Substitutions in a nanobody directed at Arabidopsis BUB3.3

Target, the mitotic checkpoint protein BUB3.3 of Arabidopsis thaliana: MSGDRLEFENPIEDAVSRLRFSPQSNNLLVASWDSYLRLYDVESSSLSLELNSQAALLDCCFENESTSFTSGSDGFIRRYDLNAGTVDTIGRHDDISTSIVYSYEKGEVISTGFDEKIKFWDTRQRESLVFSTDAGGAVGCVTVSGNNLVVCVDASMHIYDLRNLDEAFQSYASQVEVPIRCITSVPYSRGYAVGSVDGRVAVDFPNTSCSSEIKYSFRCHPKSRNGRLDGVCINAIEFSPCGSGTFVTGDNEGYVISWNAKSRRRLNELPRYSNSIASLAFDHTGELLAIASSHTYQDAKEKEEAPQVFIHRL

Starting nanobody: QVQLQESGGGLVQPGGSLRLSCAASGFTFSSYAMSWVRQAPGEGREWVSSISWSGGSTYYADSVKGRFTIARDNVKNTLYLLMDSLKSDDTAVYYCAKHRYGLPWSRFDYWGQGTQVTVSS

Modelled complex:
């Protein structure tokens, strides 16, 4: 296991669902099924706050340094005042809400749920819910980049233009051809990288006019390696913000592997973690990688040992 | 205190139907996912079906798909299992289980006492 383990005043009692760094600082959000949202200041190695709620938290995001949001098992969308240490609800999905992201282009929070809805929230308005549309199926994961929102439904990407939400989404079949487990935007192009439930990574370019943007896919554990690692779910995929093409994958066997998307090479593999890799996050400089070693409830074979969060320095 | 009381079990012939009920009290029923789990004589526990807090998402083991229907009534705080086309392999004690959260994948934290279902000719 690599990196410095974070310590919390109230130990994490259940799965870590999502890690997110602030886009402006080394503040780290930790969302957990134990109902706590935790804010950790990695520079000072200190816990800044823990805010409890009544539901398993499944995703989180920053709006800014003082405001964040969560989605949860009860469908509520919660807003957190990180300075005052308070939480309130701004609305609800009609079933479990699985993903939440912030669009800086629209100035809005975007959430998805098992009610097959995509909901848009603007807390500057008297009524926070400002738009709702169909996802076209049960959403597995989400990313937002510029004016594009991508929601993954099974093996397809449903791509929305945030400037024209009245139009039907564009459906794009990913090369992985099995359910997409995680997605991230390629920071230097209009591409997306996805990780699948069966251990594949694909880099897709749905609307490319650039002939040099050629889609590709590969297995994180090639068949020529130990076959016991074939079909291991990729739970997390994240790009370094540095523009070098470096990205990392985290899987159900506790492997964190770094790759270069431009050269298509495997770069490095960290010592195996004791639990599944549930989430990965780069800080805004790319110098730190936060790693959640935690069960995910996605595979019955997962160990349910105490979740841990590590900071790996690059 | 959390209480889960199953009822509706009994003896039925192959191809018959039963409806199991689970009366819940001591917690906010509509905030939690619920499941049915069964245990045949001499066997380990087998997950049968789960339902989300809203009732909008339902899940079934392959062995019961198309034959069993899980439902909940959040006004009456009652979980149901409608069992059709019963087979001798369905003979078991059926338990109502409360999940820790509103998600049907989360851990169970409370169980009922169970109700016996026997399918024999």
């Amino acid at each position: 296991m690599s990196g410095d383990r974070l310590e919390f005043e109230n130990p994490i009692e259940d799965a870590v669902s999502r890690l997110r760094f602030s886009p402006q600082s080394n503040n780290l959000l930790v969302a957990s099924w134990d109902s706590y949202l935790r804010l950790y200041d990695v520079e000072s190695s200190s816990l800044s706050l823990e805010l409890n709620s009544q539901a398993a938290l499944l995703d989180c995001c920053f709006e800014n340094e003082s405001t964040s949001f969560t989605s949860g098992s009860d469908g509520f969308i919660r807003r957190y005042d990180l300075n005052a240490g308070t939480v309130d609800t701004i609305g609800r999905h009609d079933d479990i809400s699985t993903s939440i992201v912030y669009s800086y282009e629209k100035g809005e929070v975007i959430s998805t749920g098992f009610d097959e809805k995509i909901k848009f929230w603007d807390t500057r308005q008297r009524e926070s819910l400002v738009f709702s549309t169909d996802a076209g199926g049960a959403v597995g994961c989400v990313t937002v980049s510029g004016n594009n929102l991508v929601v993954c439904v099974d093996a397809s990407m449903h791509i929305y233009d945030l400037r024209n939400l009245d139009e039907a989404f564009q459906s794009y079949a990913s090369q992985v051809e099995v359910p997409i487990r995680c997605i991230t935007s390629v920071p230097y192009s209009r591409g997306y990288a996805v990780g699948s439930v069966d251990g594949r990574v694909a880099v897709d370019f749905p609307n490319t006019s650039c002939s040099s943007e050629i889609k590709y896919s590969f297995r994180c554990h090639p068949k020529s390696r130990n076959g016991r690692l074939d079909g291991v779910c990729i739970n997390a995929i994240e790009f370094s913000p540095c523009g070098s093409g470096t990205f990392v994958t985290g899987d159900n066997e506790g492997y964190v592997i770094s790759w270069n998307a431009k050269s298509r090479r495997r770069l490095n593999e960290l010592p195996r973690y004791s639990n599944s890799i549930a989430s990965l996050a780069f800080d805004h400089t790319g110098e730190l990688l936060a790693i959640a070693s935690s069960h995910t409830y996605q595979d019955a074979k997962e160990k349910e040992e105490a979740p841990q969060v590590f900071i790996h320095r690059l | 205190q959390v209480q889960l009381q199953e009822s509706g079990g009994g003896l039925v012939q192959p191809g018959g139907s039963l409806r199991l009920s689970c009366a819940a009290s001591g917690f906010t029923f509509s905030s939690y996912a619920m499941s049915w789990v069964r245990q045949a004589p001499g066997e380990g526990r087998e997950w049968v079906s789960s339902i989300s807090w809203s009732g909008g998402s339902t899940y079934y083991a392959d062995s019961v798909k198309g034959r069993f229907t899980i439902a909940r009534d959040n006004v009456k705080n009652t979980l149901y299992l409608l069992m059709d086309s019963l087979k001798s392999d369905d003979t078991a004690v059926y338990y109502c289980a409360k999940h820790r959260y509103g998600l049907p994948w989360s851990r169970f934290d409370y169980w009922g006492q169970g109700t016996q279902v026997t399918v024999s000719s």

The target site combines acidic residues (Asp14, Asp94, Asp95, Glu304) with aromatic and aliphatic ones (Trp33, Ile96, Phe114, Tyr297), mostly on loops. The binder meets it with CDR2 and CDR3. Numbering is sequential along each chain, not by an antibody scheme, and residues are the binder's unless assigned to the target. Every structure here is modelled, and every binding verdict is a prediction rather than a measurement.

1. How do Tyr32 to Phe and Arg100 to Lys look for binding? Prediction: Somewhat poor; binding deteriorates slightly. Position 32 in CDR1 makes no steady contact with either ring. Arg100 in CDR3 forms a salt bridge with target Asp14 that the shorter lysine does not keep, which probably explains the dip. The starting design remains the running best.

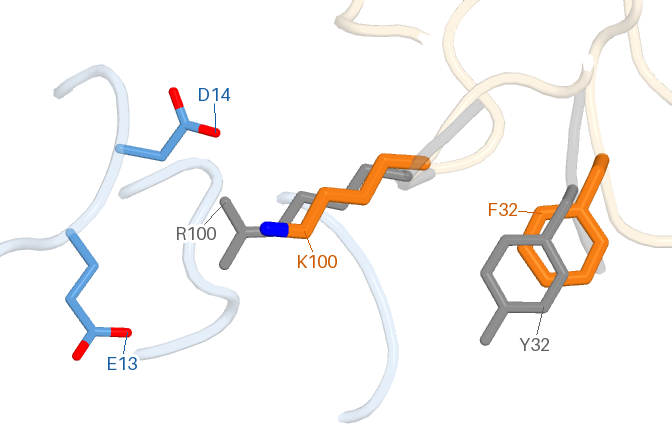
Arg100 to Lys and Tyr32 to Phe, with old side chains gray, new ones orange, and target Glu13 and Asp14 blue. Dashes in these pictures mark polar contacts in a single prediction; the text follows the consensus of the predictions, so the two can differ.

2. True or false: Trp53 to Phe, Gly56 to His, Leu103 to Trp and Trp105 to Met make a weaker binder. Prediction: False; binding barely shifts. His56 rests against target Asp94 and Asp95, and Trp103 adds target Ala56. However, Met105 gives up target Phe114, and Arg107 loses its salt bridge to target Glu304. Gains and losses may cancel, and none of the four is kept.

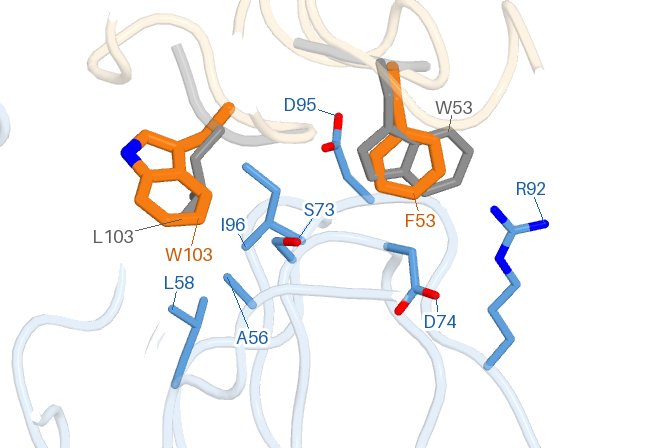
Trp53 to Phe and Leu103 to Trp, among target Ala56, Leu58, Ser73, Asp95 and Ile96.

3. Is this binder improved by Trp53 to Ser, Gly56 to Ser and Ser106 to Ile? Prediction: It appears not; binding worsens greatly. In the running best, Trp53 hydrogen-bonds to the backbone of target Ser73 and lies against target Asp74, Arg92, Asp94 and Asp95, while Ser106 meets target Trp33. The variant cannot be placed reliably, so losing the broad indole ring is only a plausible cause. The set is dropped.

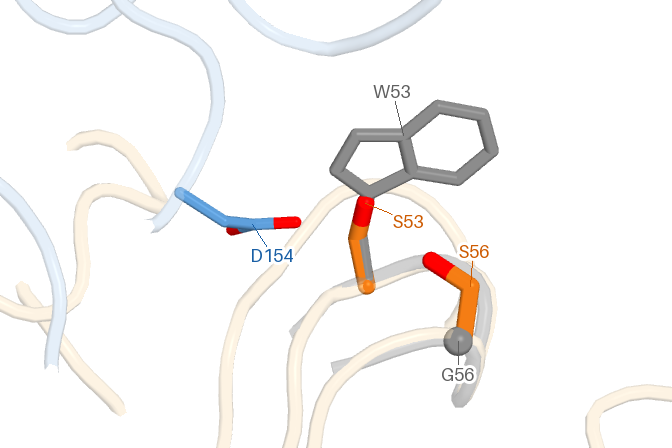
Trp53 to Ser and Gly56 to Ser with target Asp154, the old binder overlaid on the new pose.

4. What's the binding verdict on Tyr32 to Phe, Ala33 to Ser, Tyr59 to Phe and Arg100 to Lys? Prediction: Favorable, with stronger binding. Tyr59 in CDR2 only grazes target Phe114, whereas Phe59, lacking the hydroxyl, settles against nonpolar target Phe114 and Ala138. Ser33 brushes target Ile96. The other two substitutions are slightly unfavorable in round 1, so Phe59 is the likeliest contributor, though it is not isolated. All four enter the running best.

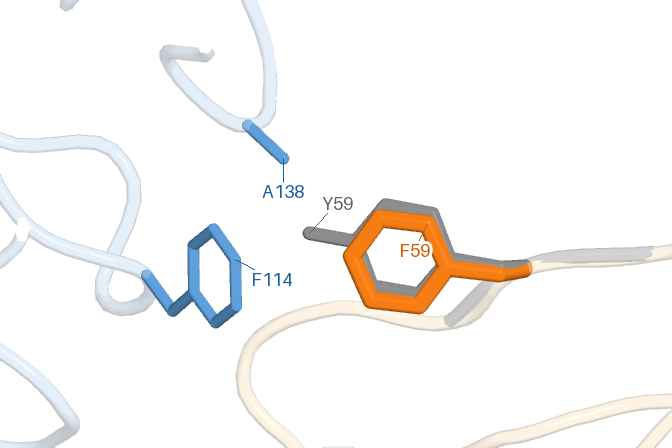
Tyr59 to Phe with target Phe114 and Ala138, the old binder overlaid on the new pose.

5. How do Ser52 to Asn, Tyr101 to Val and Ser106 to Phe look for binding? Prediction: Poor; binding deteriorates sharply. Beforehand, Ser52 and Tyr101 hydrogen-bond to target Asp95 and Asp14 respectively, and Ser106 touches target Trp33. Valine cannot supply tyrosine's hydrogen bond, and phenylalanine may crowd the target tryptophan, but the new pose is too uncertain to tell. The running best stands.

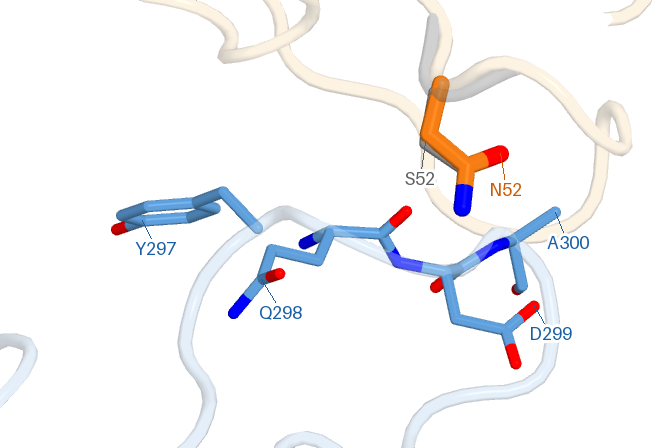
Ser52 to Asn with target Tyr297, Gln298, Asp299 and Ala300, the old binder overlaid on the new pose.

6. True or false: Ser33 to Ala, Leu103 to Met and Ser106 to Ala make a weaker binder. Prediction: False; it becomes much stronger. Flexible Met103 keeps target Trp33 and Ile96 while exchanging target Leu58 for Ala56. Ala106 sits more lightly on target Trp33, Ala33 makes no steady contact, and Ser57 regains hydrogen bonding to target Asp95. A better nonpolar fit may help seat both loops, but the credit cannot be divided. All three are carried forward.

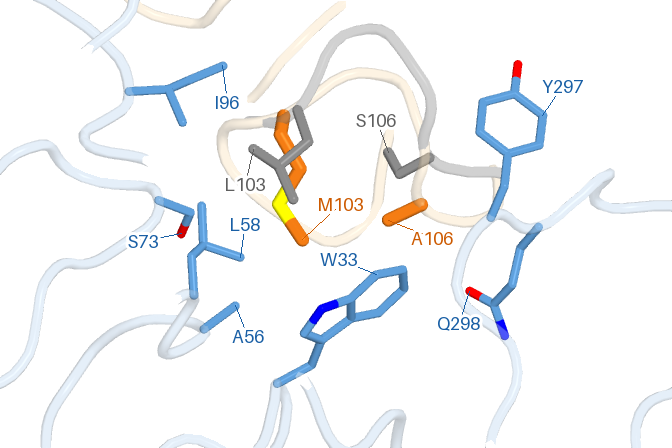
Leu103 to Met and Ser106 to Ala, among target Trp33, Ala56, Leu58, Ile96 and Tyr297.

7. Is this binder improved by Phe27 to Gly and Ser57 to Val? Prediction: It appears not; little changes. Position 27 in CDR1 has no steady contact either way. Val57 trades serine's hydrogen bonds to target Asp95 for nonpolar contact with target Phe114 and Ala138, apparently an even exchange. The running best is unchanged.

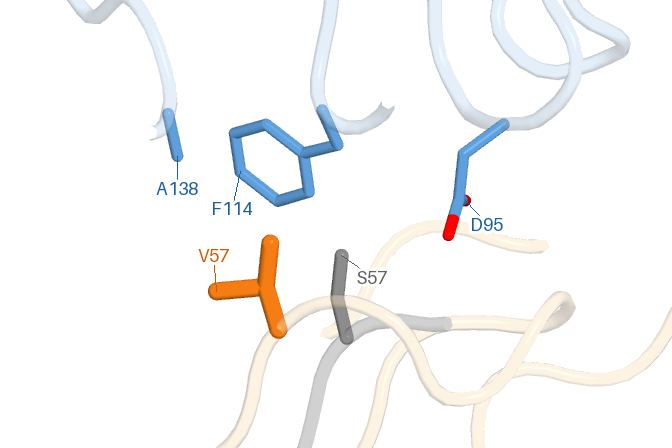
Ser57 to Val with target Asp95, Phe114 and Ala138.

8. What's the binding verdict on His99 to Tyr? Prediction: Unfavorable, with much weaker binding. Neither residue steadily touches the target. Neighboring Lys100 loses a salt bridge that it makes to target Asp14 in the running best, but the contacts do not explain so large a drop. The bigger ring may disturb the shape of CDR3. His99 stays.

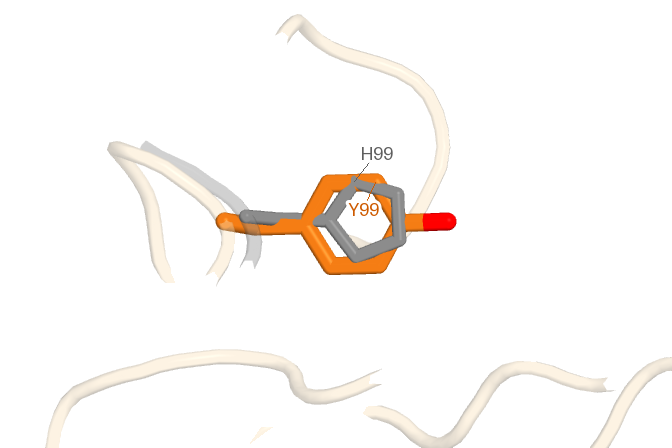
His99 to Tyr, with no target residue close enough to draw.

9. How do Tyr101 to Met and Met103 to Asn look for binding? Prediction: Poor; binding falls steeply. Met101 touches target Ala55 and Ala56 but loses tyrosine's hydrogen bonds and its contact with target Trp33. Polar Asn103 meets only target Ser73, leaving target Trp33, Ala56 and Ile96. Withdrawing two side chains from that tryptophan is probably costly. Both substitutions are discarded.

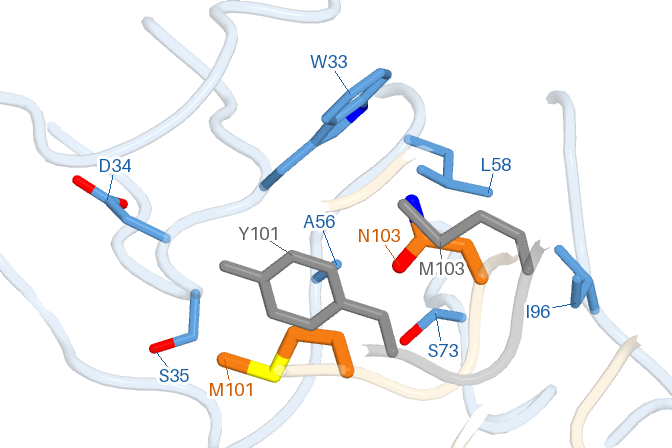
Tyr101 to Met and Met103 to Asn, among target Trp33, Ala56, Ser73 and Ile96.

10. True or false: Ser31 to Asp and Phe32 to Tyr make a weaker binder. Prediction: False; binding hardly moves. Neither CDR1 position holds a steady contact before or after, so the added charge and hydroxyl presumably find no partner on the target. Neither is adopted.

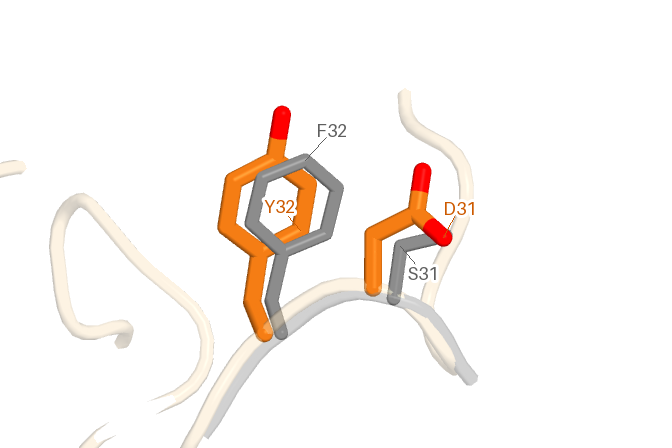
Ser31 to Asp and Phe32 to Tyr, with no target residue near enough to show.

11. Is this binder improved by Phe27 to Gly, Ser57 to Val and Met103 to Ile? Prediction: It appears so. Val57 again meets target Phe114. Ile103 keeps target Trp33 and exchanges target Ala56 and Ile96 for Ser73, while Pro104 takes over target Ile96. Only Ile103 separates this variant from round 7, so it makes the difference in this setting, perhaps because its branched side chain steadies the loop. All three join the running best.

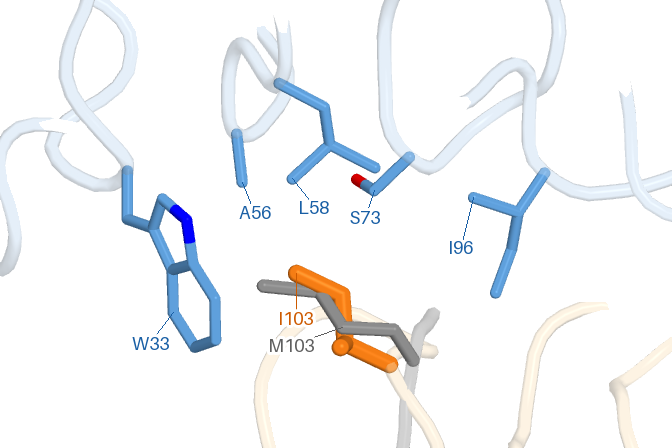
Met103 to Ile with target Trp33, Ala56, Leu58, Ser73 and Ile96.

12. What's the binding verdict on Ser52 to Ala? Prediction: Indifferent, with no real change. Alanine loses the hydrogen bond to target Asp95 and only skims that residue and target Phe114. Ser54 still bonds to the same aspartate, which may make the hydroxyl at 52 dispensable. The running best retains Ser52.

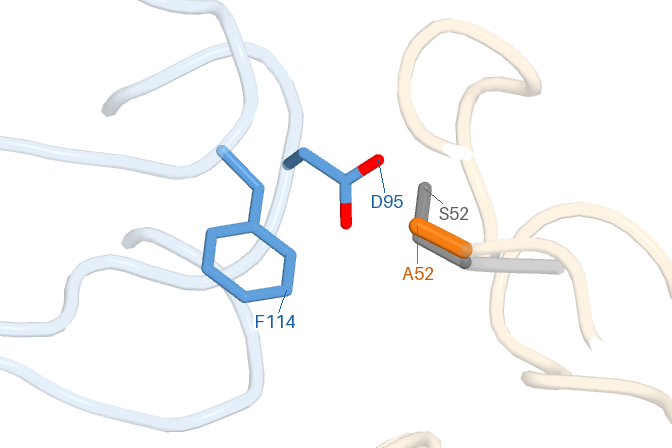
Ser52 to Ala with target Asp95 and Phe114.

13. How do Ser54 to Tyr and Ala106 to Met look for binding? Prediction: Poor; binding is far weaker. In the running best, Ser54 hydrogen-bonds to target Asp95 and the backbone of target Asp94, and Ala106 lies against target Trp33. No dependable pose emerges for the variant, though either spot may be too tight for a large side chain. Both substitutions are rejected.

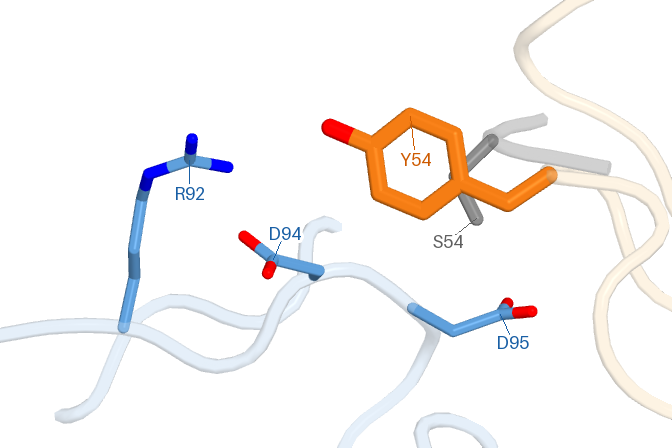
Ser54 to Tyr with target Arg92, Asp94 and Asp95.

14. True or false: Gly27 to Phe, Phe32 to Tyr and Val57 to Ser make a weaker binder. Prediction: True; it becomes weaker. Positions 27 and 32 still lack steady contacts. Ser57 keeps touching target Phe114 and bonds to its backbone, and Lys100 regains its salt bridge to target Asp14. However, Ser54 and Tyr101 lose backbone hydrogen bonds to target Asp95 and Ser73 respectively. Both bonds accompany Gly27 and Val57 in rounds 7 and 11, suggesting that this pair supports an arrangement that suits Ile103. The running best stands.

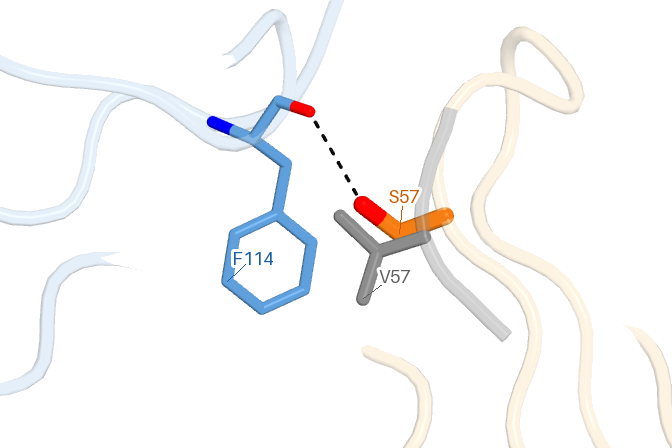
Val57 to Ser with target Phe114.

The best design overall comes from round 11 and is predicted to bind far better than the start. It differs by Gly27, Phe32, Val57, Phe59, Lys100, Ile103 and Ala106.

Final nanobody: QVQLQESGGGLVQPGGSLRLSCAASGGTFSSFAMSWVRQAPGEGREWVSSISWSGGVTFYADSVKGRFTIARDNVKNTLYLLMDSLKSDDTAVYYCAKHKYGIPWARFDYWGQGTQVTVSS

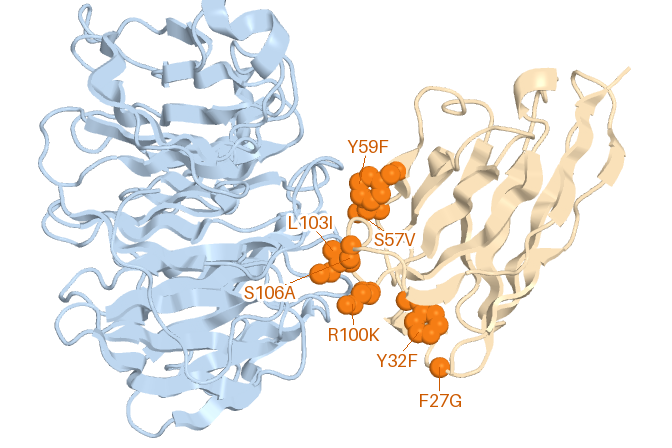
The final complex, with the target pale blue, the binder pale orange and side chains that differ from the start as orange spheres.

In CDR2, the predictions favor a broad aromatic residue at 53, a small hydrogen-bonding residue at 54 facing target Asp94 and Asp95, and nonpolar residues at 57 and 59 against target Phe114. In CDR3, they favor surrounding target Trp33 with Tyr101, which also bonds to target Asp14, a hydrophobic residue such as Ile at 103, Trp105 and a small residue at 106. Arg107 adds a salt bridge to target Glu304, while positions 31 and 32 and the hydroxyl at 52 seem to matter little.

The predictions argue against Tyr at 99, despite its lack of contacts. They also disfavor designs with Ser at 53, bulk at 54 or 106, no tyrosine at 101 or polar Asn at 103, although each of these warnings rests on substitutions made in combination.